The target is FliS, a flagellar secretion chaperone from Alphaproteobacteria.

Target sequence: MSNGEKLDSLFLVDNKEATVGAINNIKKIIKLTLDQIEQLKSEKVHNSKSIELCQNTIKNLYMLINTIDKERNTTISKDLDYLYKHCLFAVVRVRDHKDFDFLDGCIQILSDITEGWDRVGSAVKKAPAFG

The site spans several helices and the loops near both ends of the chain, mixing hydrophobic patches with charged residues. The binder is a helical miniprotein of 92 residues.

Starting binder: MKKEKFDKEEIIKEGEAIIEIYSKYLSEKKQEEWKEYLKELVKKLKELGFSSEETKEHVGGVLAIVLKAIKAMKEFHEKHPEKKKEFEEFLK

Here is the predicted structure of the unmutated complex.
């Protein structure tokens, strides 16, 4: 692994512009996911429309899980994967079990992750160009 | 060689203090892994030319992404212990 970067490339990729782009894309997916989960929480119904909303939300959560670089530091990658999977579980509980109790936890998790991405993105934007 | 205001050891110590604040939510193994990652991250950001302020901001964001969100999740599980068990079954 002498030539490879050992750091979790989730937070830093090839160059500054690519890093900013990846972060912005992740933030957009999280924002959409949060909007969907807020809608599920506020409507608190179980019908064909809410099931379709769950399916779309699950798709977005899988997109977020797929942003995790598997060649990174395993503890950080595992932790972020674990957090997204908790949110996935919360939405599956709504779809399959009419259980809305996990949604508040999911909202807090995604909000904290968004705040973190905002800070990482801000730091990268201010830094000198790299790559 | 002129010394810049970038103090790698200071930034690492600040990050380690944050990790210790969240230690209640982390195993000792996880705490050590985070400390090692922190050191490598600070070294890499300095090599890329990040200022001390930019490095602190980046590190803070990484910690917020994981440690703050882990705290939120674990506090939810403390309020709903049966739900924690259900989630662990889901992960299987």
């Amino acid at each position: 692994m002498s030539n490879g970067e050992k750091l979790d490339s989730l937070f830093l990729v090839d160059n500054k512009e690519a890093t900013v782009g990846a972060i912005n894309n992740i933030k957009k997916i999280i924002k959409l996911t949060l909007d969907q989960i807020e809608q599920l929480k506020s409507e608190k119904v179980h019908n064909s429309k809410s099931i379709e909303l769950c399916q779309n939300t699950i798709k977005n959560l899988y997109m977020l899980i797929n942003t995790i670089d598997k060649e990174r530091n395993t503890t950080i990658s595992k932790d972020l994967d674990y957090l997204y999977k908790h949110c996935l579980f919360a939405v599956v509980r709504v779809r399959d079990h009419k259980d809305f109790d996990f949604l508040d936890g999911c909202i807090q998790i995604l909000s904290d992750i968004t705040e973190g991405w905002d800070r990482v993105g801000s730091a990268v934007k201010k830094a000198p160009a790299f790559g | 060689m002129k010394k810049e205001k970038f103090d790698k050891e200071e930034i690492i110590k600040e990050g380690e203090a944050i990790i210790e604040i969240y230690s209640k939510y982390l195993s000792e193994k996880k705490q050590e892994e985070w400390k090692e990652y922190l050191k490598e991250l600070v070294k890499k950001l300095k090599e890329l030319g990040f200022s001390s302020e930019e490095t602190k901001e980046h590190v803070g964001g990484v910690l917020a992404i994981v440690l703050k969100a882990i705290k939120a999740m674990k506090e939810f599980h403390e309020k709903h212990p049966e739900k924690k068990k259900e989630f662990e079954e889901f992960l299987k």

All structures and outcomes here are computed, so they are plausible predictions that no measurement has confirmed. Each mutant is made from the baseline, the best design so far, and every edit is in the binder.

## Mutant 1

The edits are L to I at position 41, G to L at 49, A to R at 72 and K to Q at 83. L41 and G49 only graze FliS, A72 meets target Q108, and K83 forms salt bridges with target D99 and D101.

The mutant scores far below the baseline. No reliable bound structure emerges, so contacts cannot explain why.

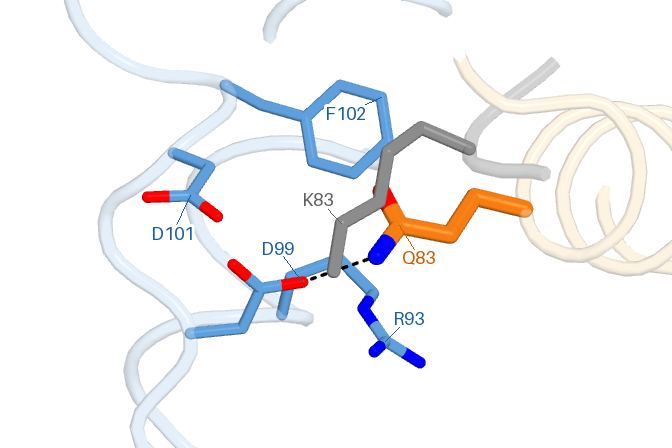
K to Q at position 83 (old side chain gray, new orange), with target D99, D101 and F102 in blue. Throughout, dashed lines are the polar contacts of just the one model drawn; the text counts only contacts that most of the models share.

## Mutant 2

Next come E to D at position 54, K to Y at 83 and E to D at 86. E54 rests on target K126 and A127, K83 pairs with target D99 and D101, and E86 pairs with target R93 but lies near D99.

The predicted effect is positive, and all three edits are kept. Y83 lies against target H86, F89, A90 and F102, hydrogen bonding to their helix's backbone. This aromatic fit may outweigh the lost salt bridges, while the shorter D86 may ease repulsion.

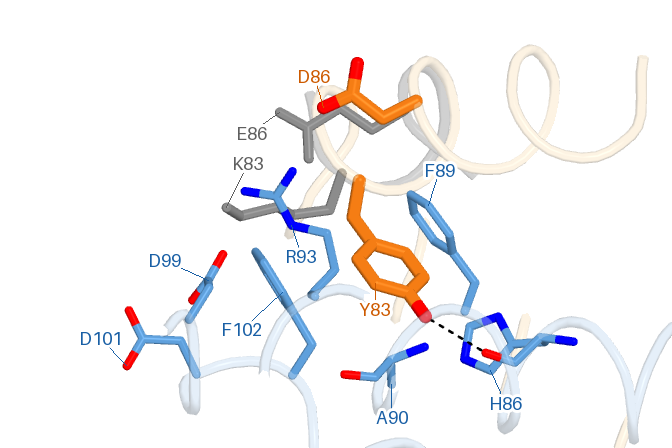
K to Y at position 83 and E to D at 86, with target H86, F89, R93 and F102.

## Mutant 3

The lone edit is I to M at position 65, where helix 3 meets target F11, G116 and W117.

It outperforms in silico and joins the baseline. Methionine keeps those contacts and adds target I113, probably because its unbranched chain reaches farther.

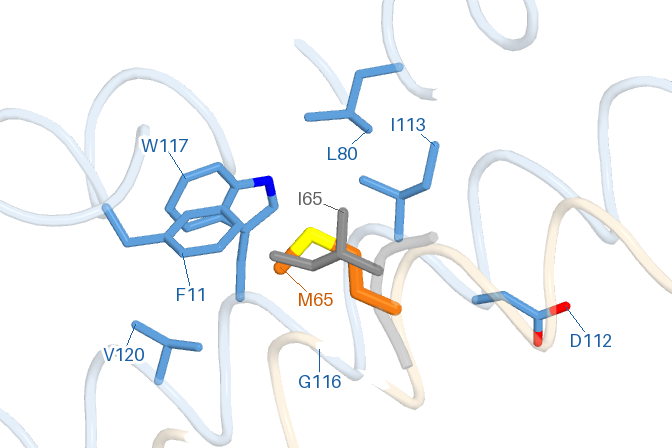
I to M at position 65, with target F11, I113 and W117.

## Mutant 4

This mutant combines Y to M at position 37, K to P at 44, A to V at 64 and V to L at 66. On the target, Y37 touches S9 and I76, K44 touches L12, A64 grazes R119, and V66 meets D79 and L80.

It is predicted to bind worse. P44 still touches target L12, but proline may distort helix 2, and several hydrophobic contacts elsewhere disappear.

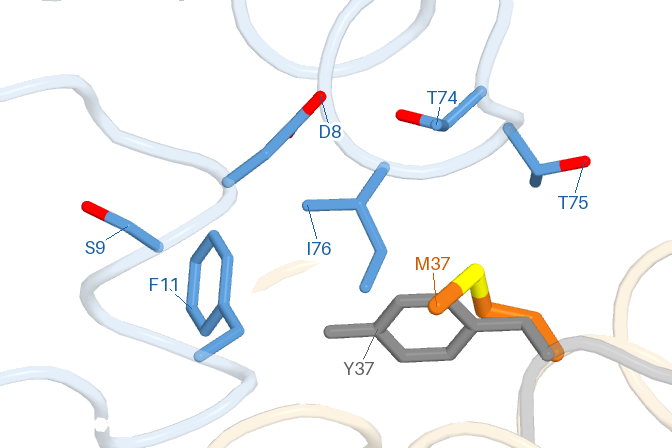
Y to M at position 37, with target S9, T74 and I76.

## Mutant 5

The edits are W to T at position 34, F to I at 50 and F to W at 90. W34 hydrogen bonds to target D79, loop residue F50 covers target A123, V124, A127 and F130, and F90 meets target L88 and F89.

The predicted effect is neutral, so the baseline stays. T34 loses the bond, I50 retains only target A127, and W90 keeps its partners. New packing elsewhere may compensate.

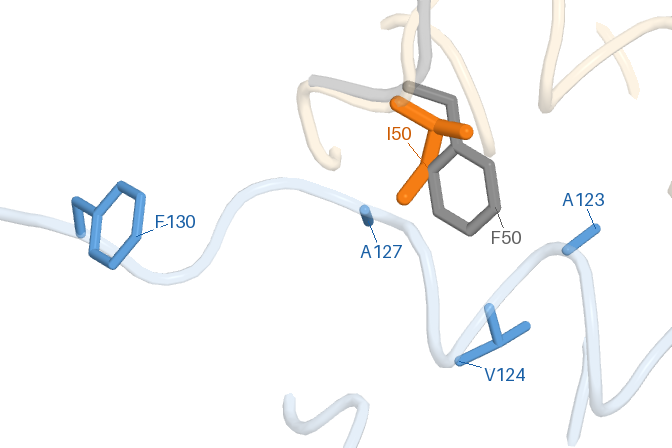
F to I at position 50, with target V124, A127 and F130.

## Mutant 6

Here H to I at position 58 accompanies G to T at 61, A to L at 69 and F to Q at 87. On the target, H58 touches V120 and A123, G61 skims G116, A69 meets L83 and I109, and F87 contacts Y82, K85, H86 and F89.

The set is computed to be strongly unfavorable. T61 and L69 gain contacts but may crowd a tight seam, while Q87 loses target Y82 and K85.

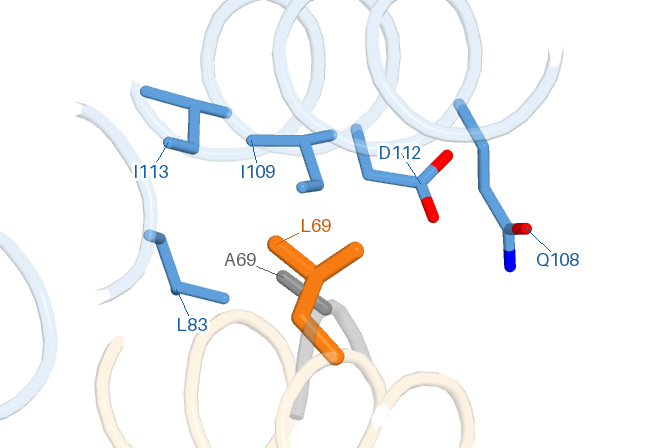
A to L at position 69, with target L83, I109 and I113.

## Mutant 7

The edits are W to Y at position 34, H to A at 58, A to V at 72 and F to W at 90. The old residues contact target D79, V120, Q108 and F89, respectively.

This mutant is predicted to bind better and becomes the baseline. Y34 preserves the hydrogen bond to target D79, A58 largely withdraws, and W90 keeps its partners. V72 adds target I109, and binder E88 now bonds to target Y82. Either gain could help, but no edit is isolated.

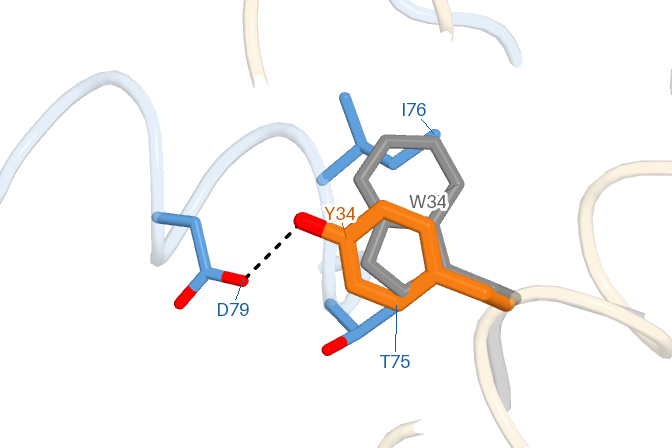
W to Y at position 34, with target T75, I76 and D79.

## Mutant 8

Next are G to E at position 60, V to M at 66 and E to L at 88. The G60 backbone bonds to target R119, V66 brushes target I76, and E88 bonds to target Y82.

The mutant scores level with the baseline. E60 forms a salt bridge with target R119 and M66 packs more widely, perhaps offsetting the bond that L88 cannot make.

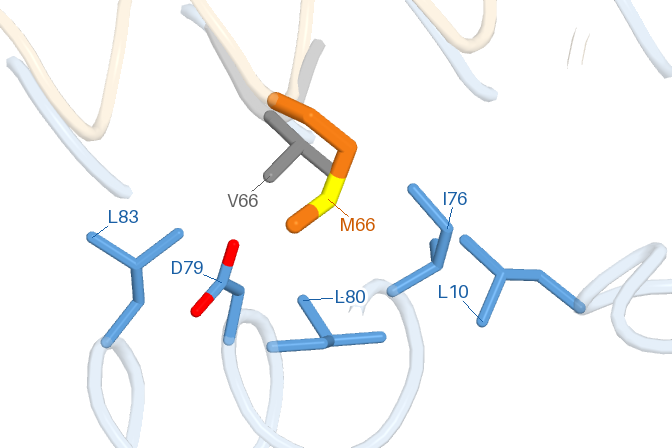
V to M at position 66, with target L10, I76 and L80.

## Mutant 9

The edits are K to L at position 30, E to Q at 57 and M to L at 65. K30 and E57 form salt bridges with target D79 and R119, respectively, and M65 sits on target I113, G116 and W117.

The predicted effect is strongly negative. L65 keeps the same partners, so the loss of both salt bridges is a likelier cause.

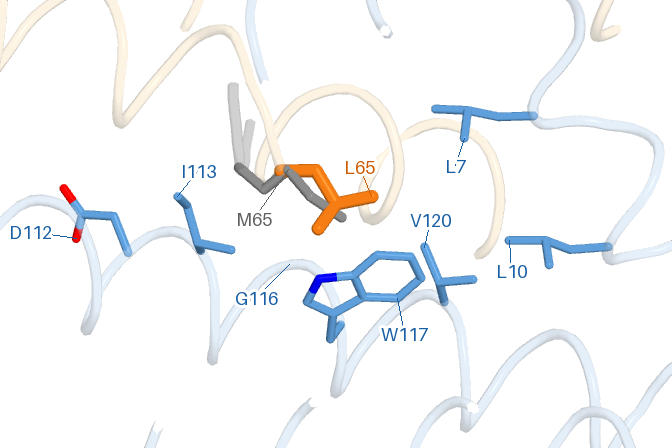
M to L at position 65, with target I113, G116 and W117.

## Mutant 10

E to Q at position 88 alters the helix 4 residue that hydrogen bonds to target Y82.

Predicted binding is essentially unchanged. Q88 hardly reaches that tyrosine, suggesting the bond contributes little.

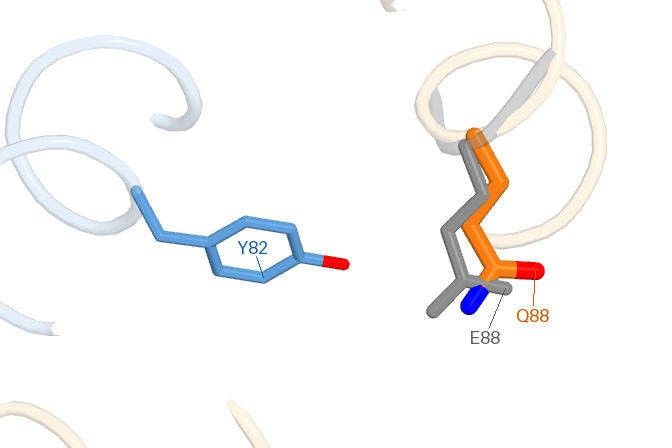
E to Q at position 88, with target Y82.

## Mutant 11

This mutant carries Y to A at position 34, Y to L at 83 and E to F at 88. All three old residues hydrogen bond to the target: Y34 to D79, Y83 to the H86 and A90 backbone, and E88 to Y82.

It underperforms in silico. Although F88 leans on target Y82, A34 nearly loses contact and L83 retains only target F102. Losing the tyrosines' broad packing is a plausible cause.

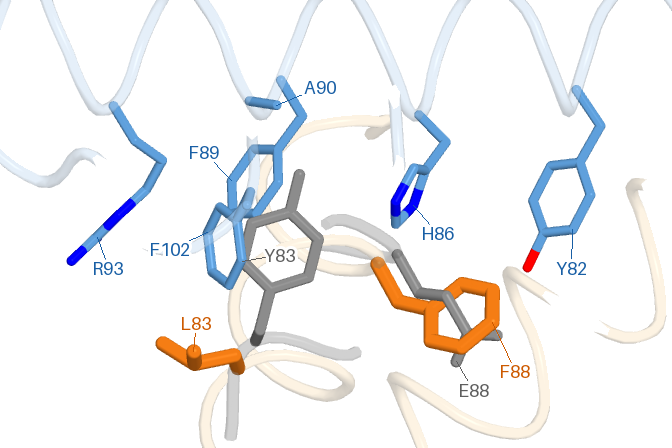
Y to L at position 83 and E to F at 88, with target Y82, H86 and F102.

## Mutant 12

F to Y at position 76 adds a hydroxyl to a ring touching target H86 and F102.

The edit is computed to be neutral. Y76 bonds to the backbone of target G105 but leaves H86, possibly an even trade.

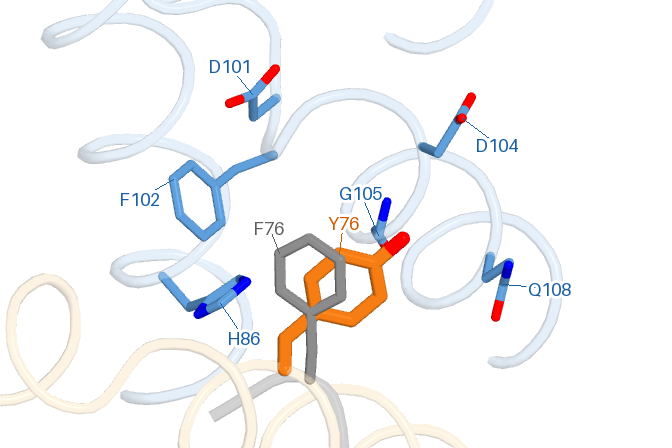
F to Y at position 76, with target H86, F102 and G105.

## Mutant 13

Y to W at position 83 enlarges the ring lodged among target H86, F89, A90, R93 and F102.

The mutant roughly matches the baseline in silico. W83 keeps that packing without the backbone bonds, suggesting that aromatic surface matters more than the hydroxyl.

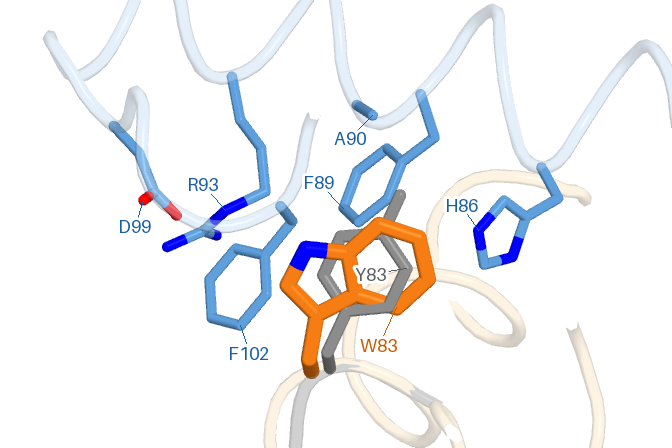
Y to W at position 83, with target H86, F89 and F102.

## Mutant 14

Y to W at position 83 returns with Y to I at 34 and A to Y at 58. Y83 bonds to target H86 and A90, Y34 bonds to target D79, and A58 skims target V120.

Predicted binding holds steady. I34 loses its bond, while Y58 gains packing and bonds to the backbone of target L10 and F11. These changes may cancel.

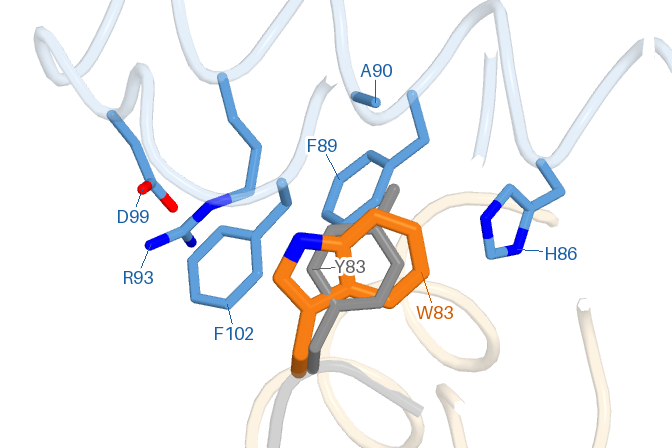
Y to W at position 83, with target A90, R93 and F102.

## Mutant 15

The edits are K to P at position 30, Y to W at 37, K to L at 68 and D to N at 86. On the target, K30 pairs with D79, Y37 touches I76, K68 pairs with D112 and E115, and D86 touches F89.

The mutant is predicted to bind far worse. W37 adds target F11, but both lysines' salt bridges vanish, probably a costly loss. Proline may also disturb helix 2.

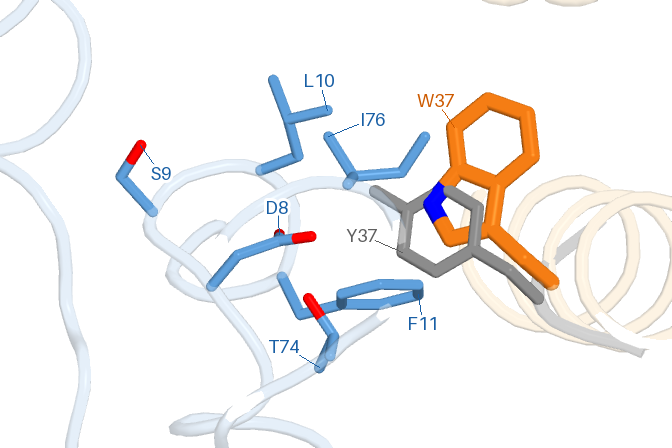
Y to W at position 37, with target F11 and I76.

## Mutant 16

Here L to V at position 48 joins A to M at 58 and A to R at 69. L48 touches target L12 and F130, A58 skims target V120, and A69 faces target L83 and I109.

It underperforms badly in silico. V48 loosens while M58 gains packing. R69 bonds to the backbone of target D112, but its bulk and charge probably suit this hydrophobic seam poorly.

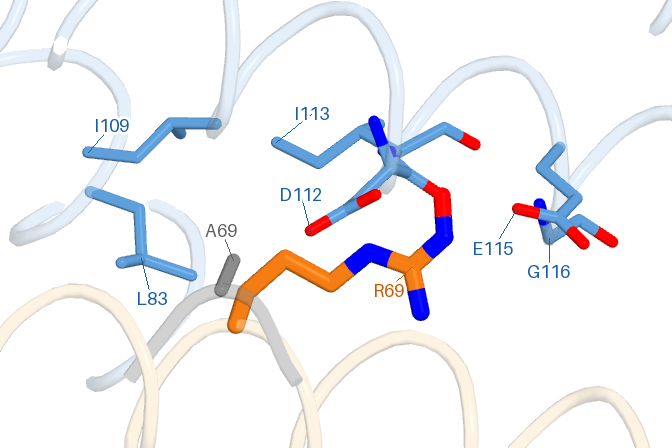
A to R at position 69, with target L83, I109 and D112.

## Mutant 17

The edits are L to Y at position 45, E to Q at 57, F to L at 87 and E to D at 88. L45 touches target F11 and L12, E57 pairs with target R119, and F87 and E88 both contact target Y82.

The predicted effect is negligible. Y45 and L87 lose some packing, and D88 retains the hydrogen bond. Q57 bonds to target R119, S122 and K126, perhaps making up for its salt bridge.

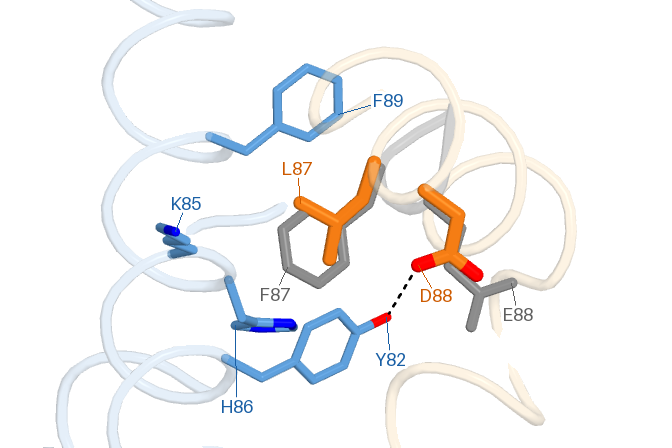
F to L at position 87 and E to D at 88, with target Y82, K85, H86 and F89.

## The resulting design

Mutant 7, which inherits the edits of mutants 2 and 3, is the best overall and is predicted to bind far better than the start. Its confidently modelled complex carries binder Y34, D54, A58, M65, V72, Y83, D86 and W90.

Final binder: MKKEKFDKEEIIKEGEAIIEIYSKYLSEKKQEEYKEYLKELVKKLKELGFSSEDTKEAVGGVLAMVLKAIKVMKEFHEKHPEYKKDFEEWLK

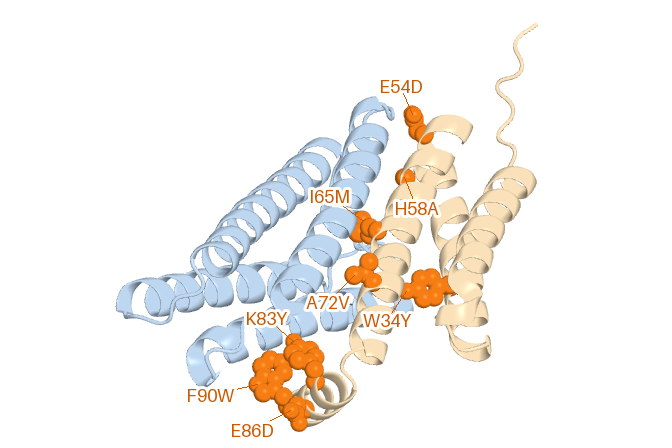
The final complex, with the target pale blue, the binder pale orange and side chains that differ from the start as orange spheres.

The predictions favor a large aromatic, tyrosine or tryptophan, at binder position 83 against target H86, F89 and F102, and methionine at 65 against target I113 and W117. With less direct support from combined edits, they favor a small residue at 69, valine at 72, and lysines at 30 and 68 facing target D79, D112 and E115.

Binder position 76 accepts phenylalanine or tyrosine, and 88 tolerates losing its hydrogen bond. The features to avoid, each seen only alongside other edits, are proline in helix 2, bulk at 69 and removal of either lysine. Extra contacts alone do not ensure better predicted binding.